The target is ribosome-binding factor A from an Anaerolineae bacterium: MSTRRQLRVAELLQRELAQMVTFELRDPRLALVTITRARVSPDLRYANIYFTTLGDQTETAEAVEALTSATSFMRRELGKRTDLRYVPDLSFHLDEGLVESRRINELLDALVIDDDDDAALAEDDDQDSTVDEE

The starting design is a 71-residue minibinder: SPDVEAEVEFRYWLKEVYAIKFGILYNKTVEKLGKKATPRKVKQAEKILNEYAKEFNEKVDAQIKELLENQ

This is the structural model for those sequences.
Amino acid sequence: MSTRRQLRVAELLQRELAQMVTFELRDPRLALVTITRARVSPDLRYANIYFTTLGDQTETAEAVEALTSATSFMRRELGKRTDLRYVPDLSFHLDEGLVESRRINELLDALVIDDDDDAALAEDDDQDSTVDEE
Amino acid sequence: SPDVEAEVEFRYWLKEVYAIKFGILYNKTVEKLGKKATPRKVKQAEKILNEYAKEFNEKVDAQIKELLENQ
Repeated sequence: MSTRRQLRVAELLQRELAQMVTFELRDPRLALVTITRARVSPDLRYANIYFTTLGDQTETAEAVEALTSATSFMRRELGKRTDLRYVPDLSFHLDEGLVESRRINELLDALVIDDDDDAALAEDDDQDSTVDEE
Repeated sequence: SPDVEAEVEFRYWLKEVYAIKFGILYNKTVEKLGKKATPRKVKQAEKILNEYAKEFNEKVDAQIKELLENQ
């Protein structure tokens, strides 16, 4: 059972990190990333931060790199914004329980690749297109 | 309970934030289409995204219901 302090710190981290990632960090690799949960260790020294993304598998890997690169910055901001005596070490984990992004990306990629209009044009007989000459 | 209320409140926040994220994904898709961004293709992209957003919101609503029932 999590203590009252663990729950308060987790909620604080979730809210502050979600705000930073969604509205403040300018890294384009984070544009589709949403912080969804935080869980803090009993000693308050470590936090598992869970995120979702609407990006494809490649974009998800880039998002992890961006979060990792931004960790020191985010911890400094947490120290400025909160009364925590020690800002927990952050680990980022994909939260697959809410959003499964593979399907949406496959559908949208298929739409972008689809050449329906080109295929329809390829079936036309071009040689009769001059019928309405003046 | 306050813990359940906080979890429920956060799920409502997620629905609001994801509306923004679906908009971003829409814009990226239109950019990828480029000159192929005809009204027909754009409408197909909107349909795909709206159906997915509906499924996402239904999943979040189910989680809210479960949280409230386990309280």

The binder meets the target with two helices. The first runs past the target's helical Gln14, Ala18, Thr22 and Phe23, a strand carrying Thr34 and Thr36, and the loop residues Leu32 and Leu54. The second lies along the target from Val99 to Asp116, a stretch that includes a helix rich in nonpolar side chains. All structures and binding outcomes here come from computation, and none was measured. Each variant is made from, and compared with, the working design, meaning the best one so far.

## Variant 1: L25E

L25E puts a carboxylate in place of a first-helix leucine that sits among target Leu32, Leu54 and Leu108. The binder bearing L25E is predicted to fall far short of the working design. It cannot be placed reliably on the target, so its contacts are unknown. The likely cause is the cost of burying a charge among leucines, and Leu25 stays.

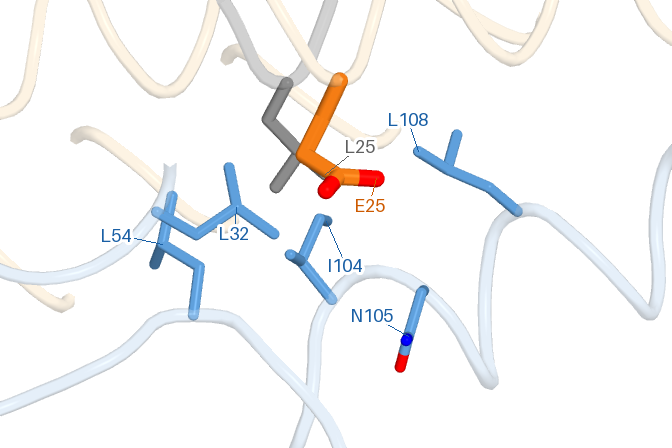
L25E with target Leu32, Leu54 and Leu108, showing the old side chain in gray, the new one in orange and target residues in blue. Dashes in these pictures mark polar contacts in a single prediction; the text goes by what most predictions agree on, which may be fewer bonds.

## Variant 2: E9G

E9G removes a first-helix side chain that has no lasting contact with the target. In terms of predicted binding, the variant is essentially unchanged. Glycine makes no regular contact either, which suggests that this position adds little to the interface. The working design keeps Glu9.

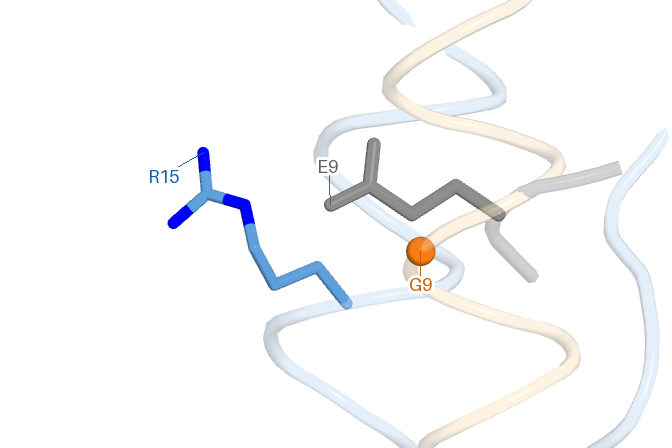
E9G with target Arg15.

## Variant 3: F10Q

F10Q replaces a first-helix ring, which rests on target Gln14 and Thr36, with a polar amide. Against the target, the variant is predicted to perform on par with the working design. Gln10 hydrogen-bonds to the backbone of target Thr36, perhaps making up for the lost packing. Phe10 is retained.

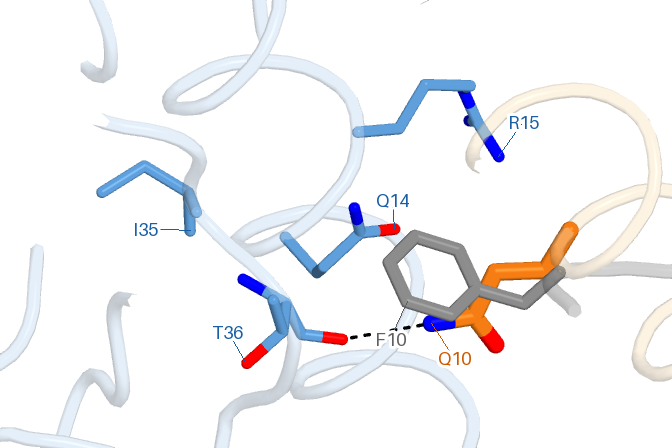
F10Q with target Gln14, Arg15, Ile35 and Thr36.

## Variant 4: Y52F

Y52F takes the hydroxyl off a second-helix tyrosine that lies against target Arg103 and Ile104 and hydrogen-bonds to the backbone of Glu100. Once this change is made, the binder is predicted to hold the target more tightly.

Phe52 gives up the hydrogen bond, keeps the packing and also reaches target Leu107. Elsewhere, binder Glu7 and Lys59 gain hydrogen bonds to target Gln14 and the Gly97 backbone, respectively. The hydroxyl may have held the ring in a position poorly suited to this largely nonpolar surface. Y52F joins the working design.

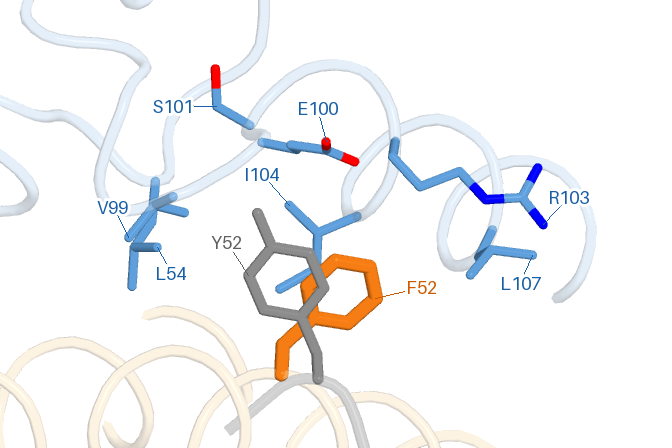
Y52F with target Glu100, Arg103, Ile104 and Leu107.

## Variant 5: Y18A

Y18A cuts a first-helix tyrosine down to a methyl group. The tyrosine touches target Thr34, Thr52, Leu54 and Val99, and hydrogen-bonds to Thr52. With Y18A, the binder is expected to bind more tightly.

Ala18 has no persistent contact of its own, but binder Trp13 now meets target Gln19, and binder Val17 meets target Thr34. The contacts alone do not explain the gain. Possibly the bulky ring crowded the interface, and the helix settles better without it. Y18A is carried forward.

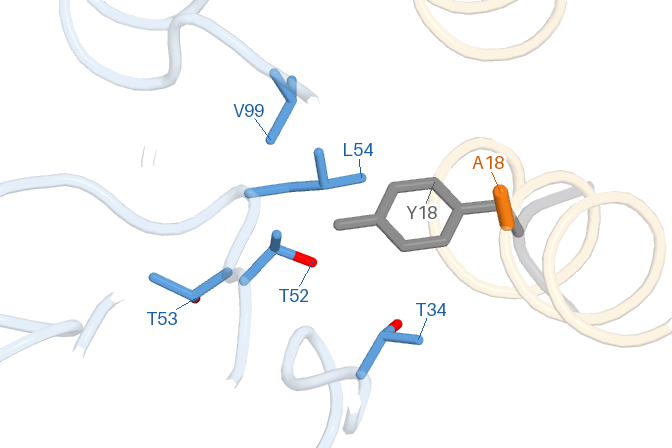
Y18A with target Thr34, Thr52, Leu54 and Val99.

## Variant 6: W13Y and F52A

W13Y shrinks a first-helix ring that touches target Ala18, Gln19 and Phe23, while F52A removes the ring lying on target Arg103, Ile104 and Leu107. Under the two changes, predicted binding is about the same.

Tyr13 hydrogen-bonds to target Gln19 and still touches Phe23, whereas Ala52 keeps only target Ile104. This fits the idea that Y52F helped mainly by removing the hydroxyl, although the two changes here could offset each other. Neither is kept.

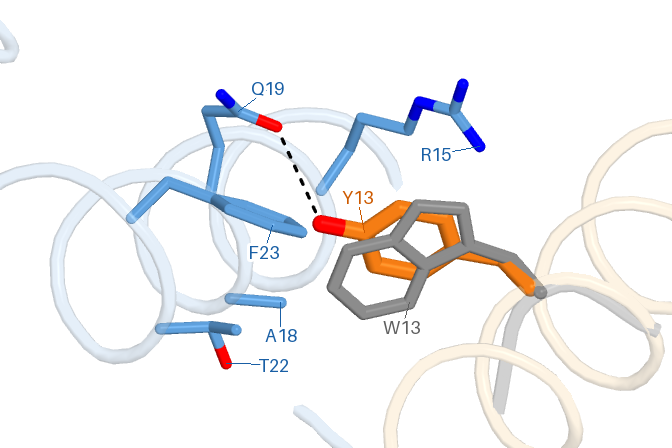
W13Y with target Ala18, Gln19 and Phe23.

## Variant 7: L49I

L49I moves the branch point of a second-helix side chain that touches target Leu108. The binder bearing L49I is predicted to perform like the working design. Ile49 meets the same leucine, so either nonpolar shape seems to serve. Leu49 remains.

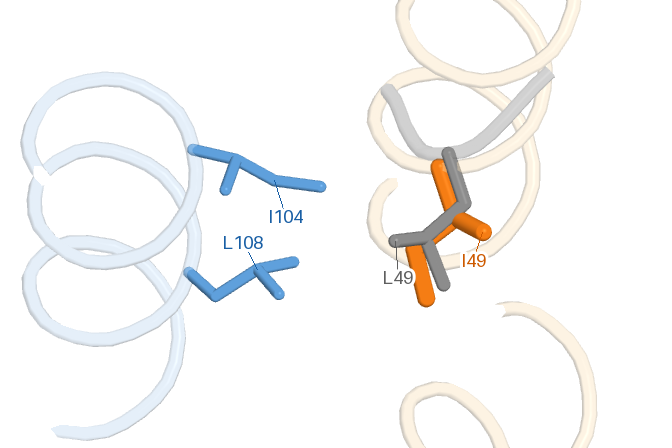
L49I with target Ile104 and Leu108.

## Variant 8: F22Y

F22Y adds a hydroxyl to a first-helix ring resting on target Leu54. Binding-wise, the variant is modelled as unchanged. Tyr22 preserves that contact and forms no hydrogen bond to the target, so the ring is probably the useful part. The change is set aside.

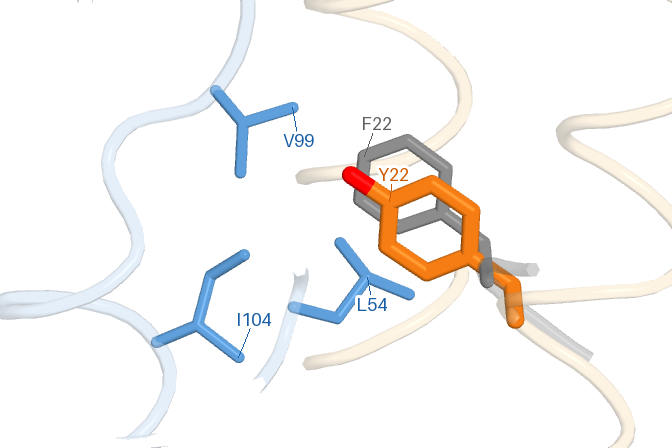
F22Y with target Leu54, Val99 and Ile104.

## Variant 9: Q63M

Q63M swaps in a nonpolar side chain for a second-helix glutamine that only grazes target Arg37 and Leu98. Against the target, the variant is computed to be level with the working design. Met63 merely brushes Leu98, apparently too lightly to matter, and Gln63 stays.

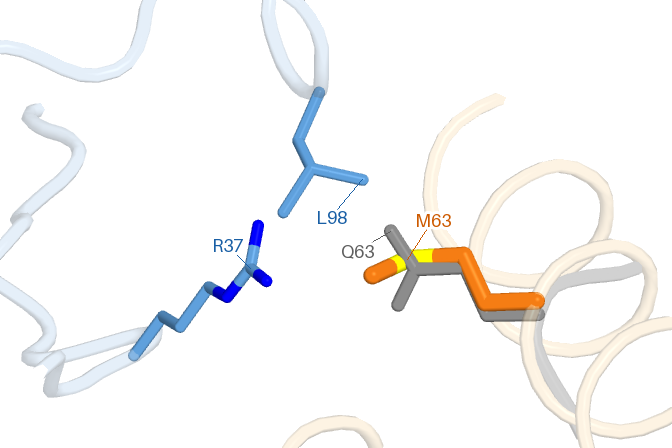
Q63M with target Arg37 and Leu98.

## Variant 10: D3E and V17L

D3E and V17L each lengthen a first-helix side chain. Asp3 sits near the like charge of target Glu11, and Val17 touches target Thr22 and Thr34. With both in place, the modelled binder grips the target more tightly.

Glu3 lies against target Arg4 and Leu7 and forms a salt bridge with the arginine. Leu17 keeps target Thr22 and trades Thr34 for Phe23. Turning a repulsion into an attraction could help, as could packing leucine against an aromatic ring, but neither change is tested alone. Both enter the working design.

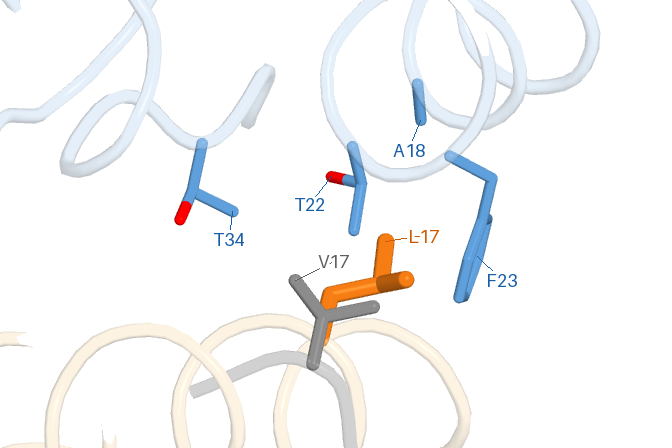
V17L with target Thr22, Phe23 and Thr34.

## Variant 11: K59F

K59F puts an aromatic ring in place of a second-helix lysine that leans on target Leu98. With K59F, the binder is expected to bind about as tightly. Phe59 touches the same leucine, and binder Phe56 picks up target Val99. The lysine's hydrocarbon stem may already supply enough nonpolar surface, and Lys59 is retained.

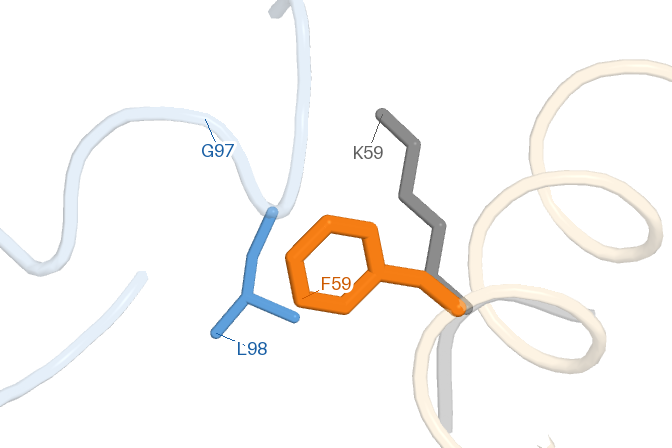
K59F with target Gly97 and Leu98.

## Variant 12: V60M

V60M extends a second-helix side chain that scarcely reaches target Leu98. Under V60M, computed binding is largely unaffected. Met60 makes fuller contact with that leucine, but binder Arg11 loses its hydrogen bond to the backbone of target Thr36, so gains and losses may cancel. Val60 stays.

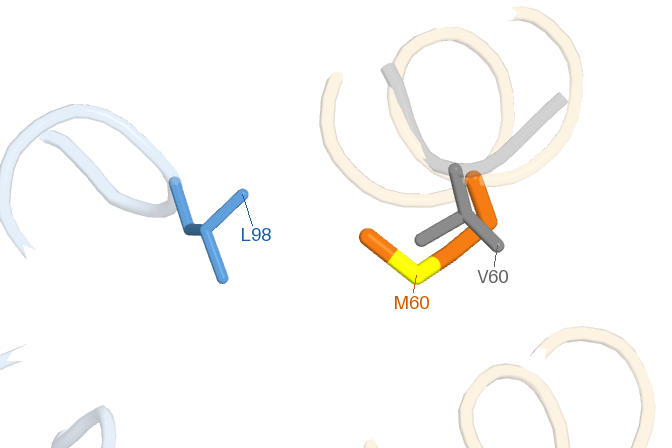
V60M with target Leu98.

## Variant 13: T29F

T29F places a large ring on the first helix, where threonine only skims target Leu108. The binder bearing T29F is predicted to match the working design. Phe29 spreads over target Leu108, Leu111 and Val112, while binder Leu49 loses its hold on Leu108. The ring may partly be taking over surface that was already covered. It is not carried forward.

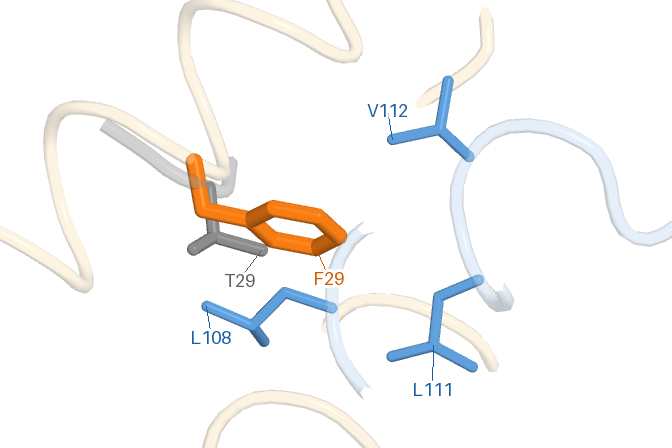
T29F with target Leu108, Leu111 and Val112.

## Variant 14: S1N and R40K

S1N alters the binder's first residue, which has no regular target partner, and R40K replaces a second-helix arginine that pairs with target Asp116. In predicted binding, the variant is much the same as the working design.

Asn1 also lacks a partner, and Lys40 loses the salt bridge and only brushes target Ala122. Salt bridges gained from binder Glu3 and Lys28 to target Arg8 and Glu59, respectively, may compensate. Neither change is kept.

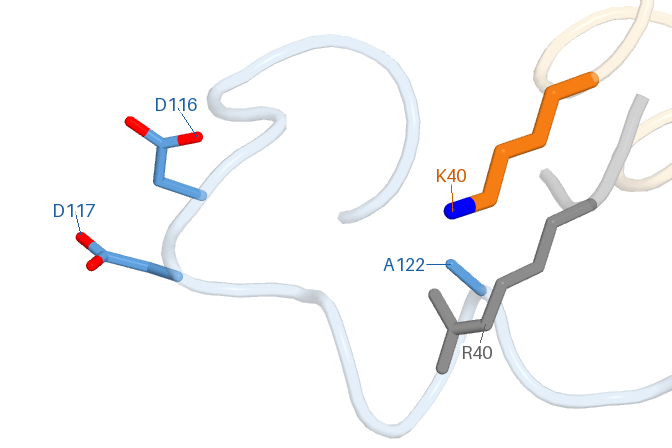
R40K with target Asp116, Asp117 and Ala122.

## Variant 15: W13Y and Q44K

W13Y is now paired with Q44K on the second helix. Trp13 at this stage touches target Arg15, Ala18 and Gln19, and Gln44 rests on target Leu111. Against the target, the variant is predicted to do about as well as the working design.

Tyr13 exchanges the tryptophan's packing for a hydrogen bond to target Gln19, binder Leu17 picks up target Ala18, and Lys44 still meets Leu111. Both positions appear tolerant, though neither change is isolated. Trp13 and Gln44 remain.

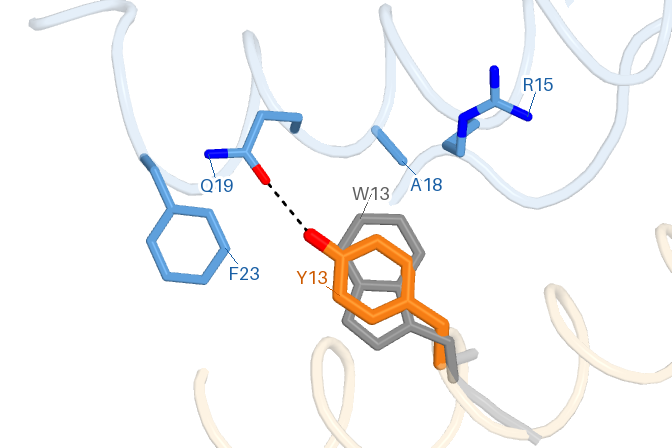
W13Y with target Arg15, Ala18 and Gln19.

## Variant 16: K21R

K21R enlarges the charged tip of a first-helix residue. The lysine lies among target Thr22, Ala31, Leu32, Val33 and Leu54, and hydrogen-bonds to the backbones of Ala31 and Val33. Once the change is made, the binder is predicted to bind much as before.

Arg21 keeps most of the packing and the bond to Val33, and bonds to Thr22 instead of Ala31. Either long, positively charged donor seems to suit these backbone carbonyls. Lys21 stays.

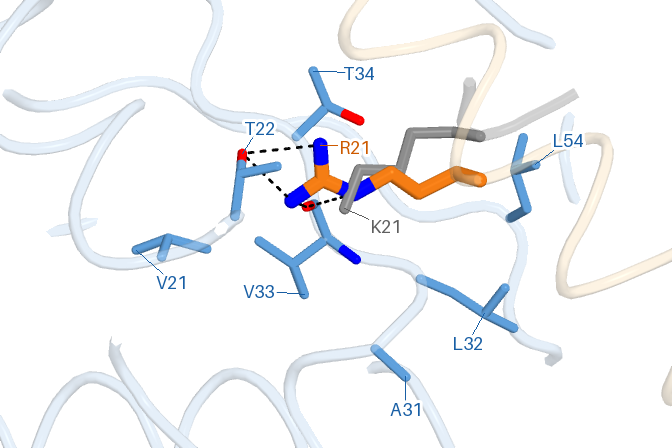
K21R with target Thr22, Ala31, Leu32, Val33 and Leu54.

## The final design

The best design carries D3E, V17L, Y18A and Y52F. Its interface is modelled with confidence, and its predicted binding is far better than that of the start.

Its sequence is: SPEVEAEVEFRYWLKELAAIKFGILYNKTVEKLGKKATPRKVKQAEKILNEFAKEFNEKVDAQIKELLENQ

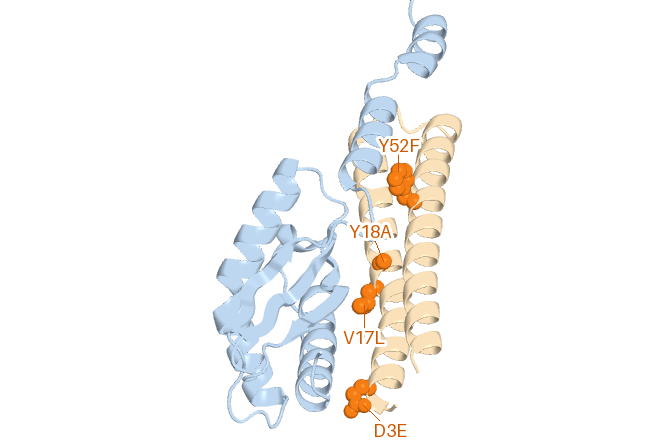
The final complex, with the target in pale blue, the binder in pale orange and the side chains changed by D3E, V17L, Y18A and Y52F as orange spheres.

## What the target wants

The predictions favor a nonpolar core in which binder Leu25 meets target Leu32, Leu54 and Leu108. Beside it, they accept either phenylalanine or tyrosine at binder position 22, and lysine or arginine at 21 to reach the target backbone. On the binder's second helix, Ile48, leucine or isoleucine at 49, and Phe52 cover target Ile104, Leu107 and Leu108. On the first, the predictions prefer a small alanine at 18, along with the combination of glutamate at 3, facing target Arg4, and leucine at 17, facing target Phe23.

They argue against a negative charge at binder position 25 and against tyrosine at 18 or 52, even though both tyrosines make hydrogen bonds. Extra nonpolar surface at binder positions 29, 59, 60 and 63 brings no clear predicted gain, so a new contact is best weighed against what the rest of the interface gives up.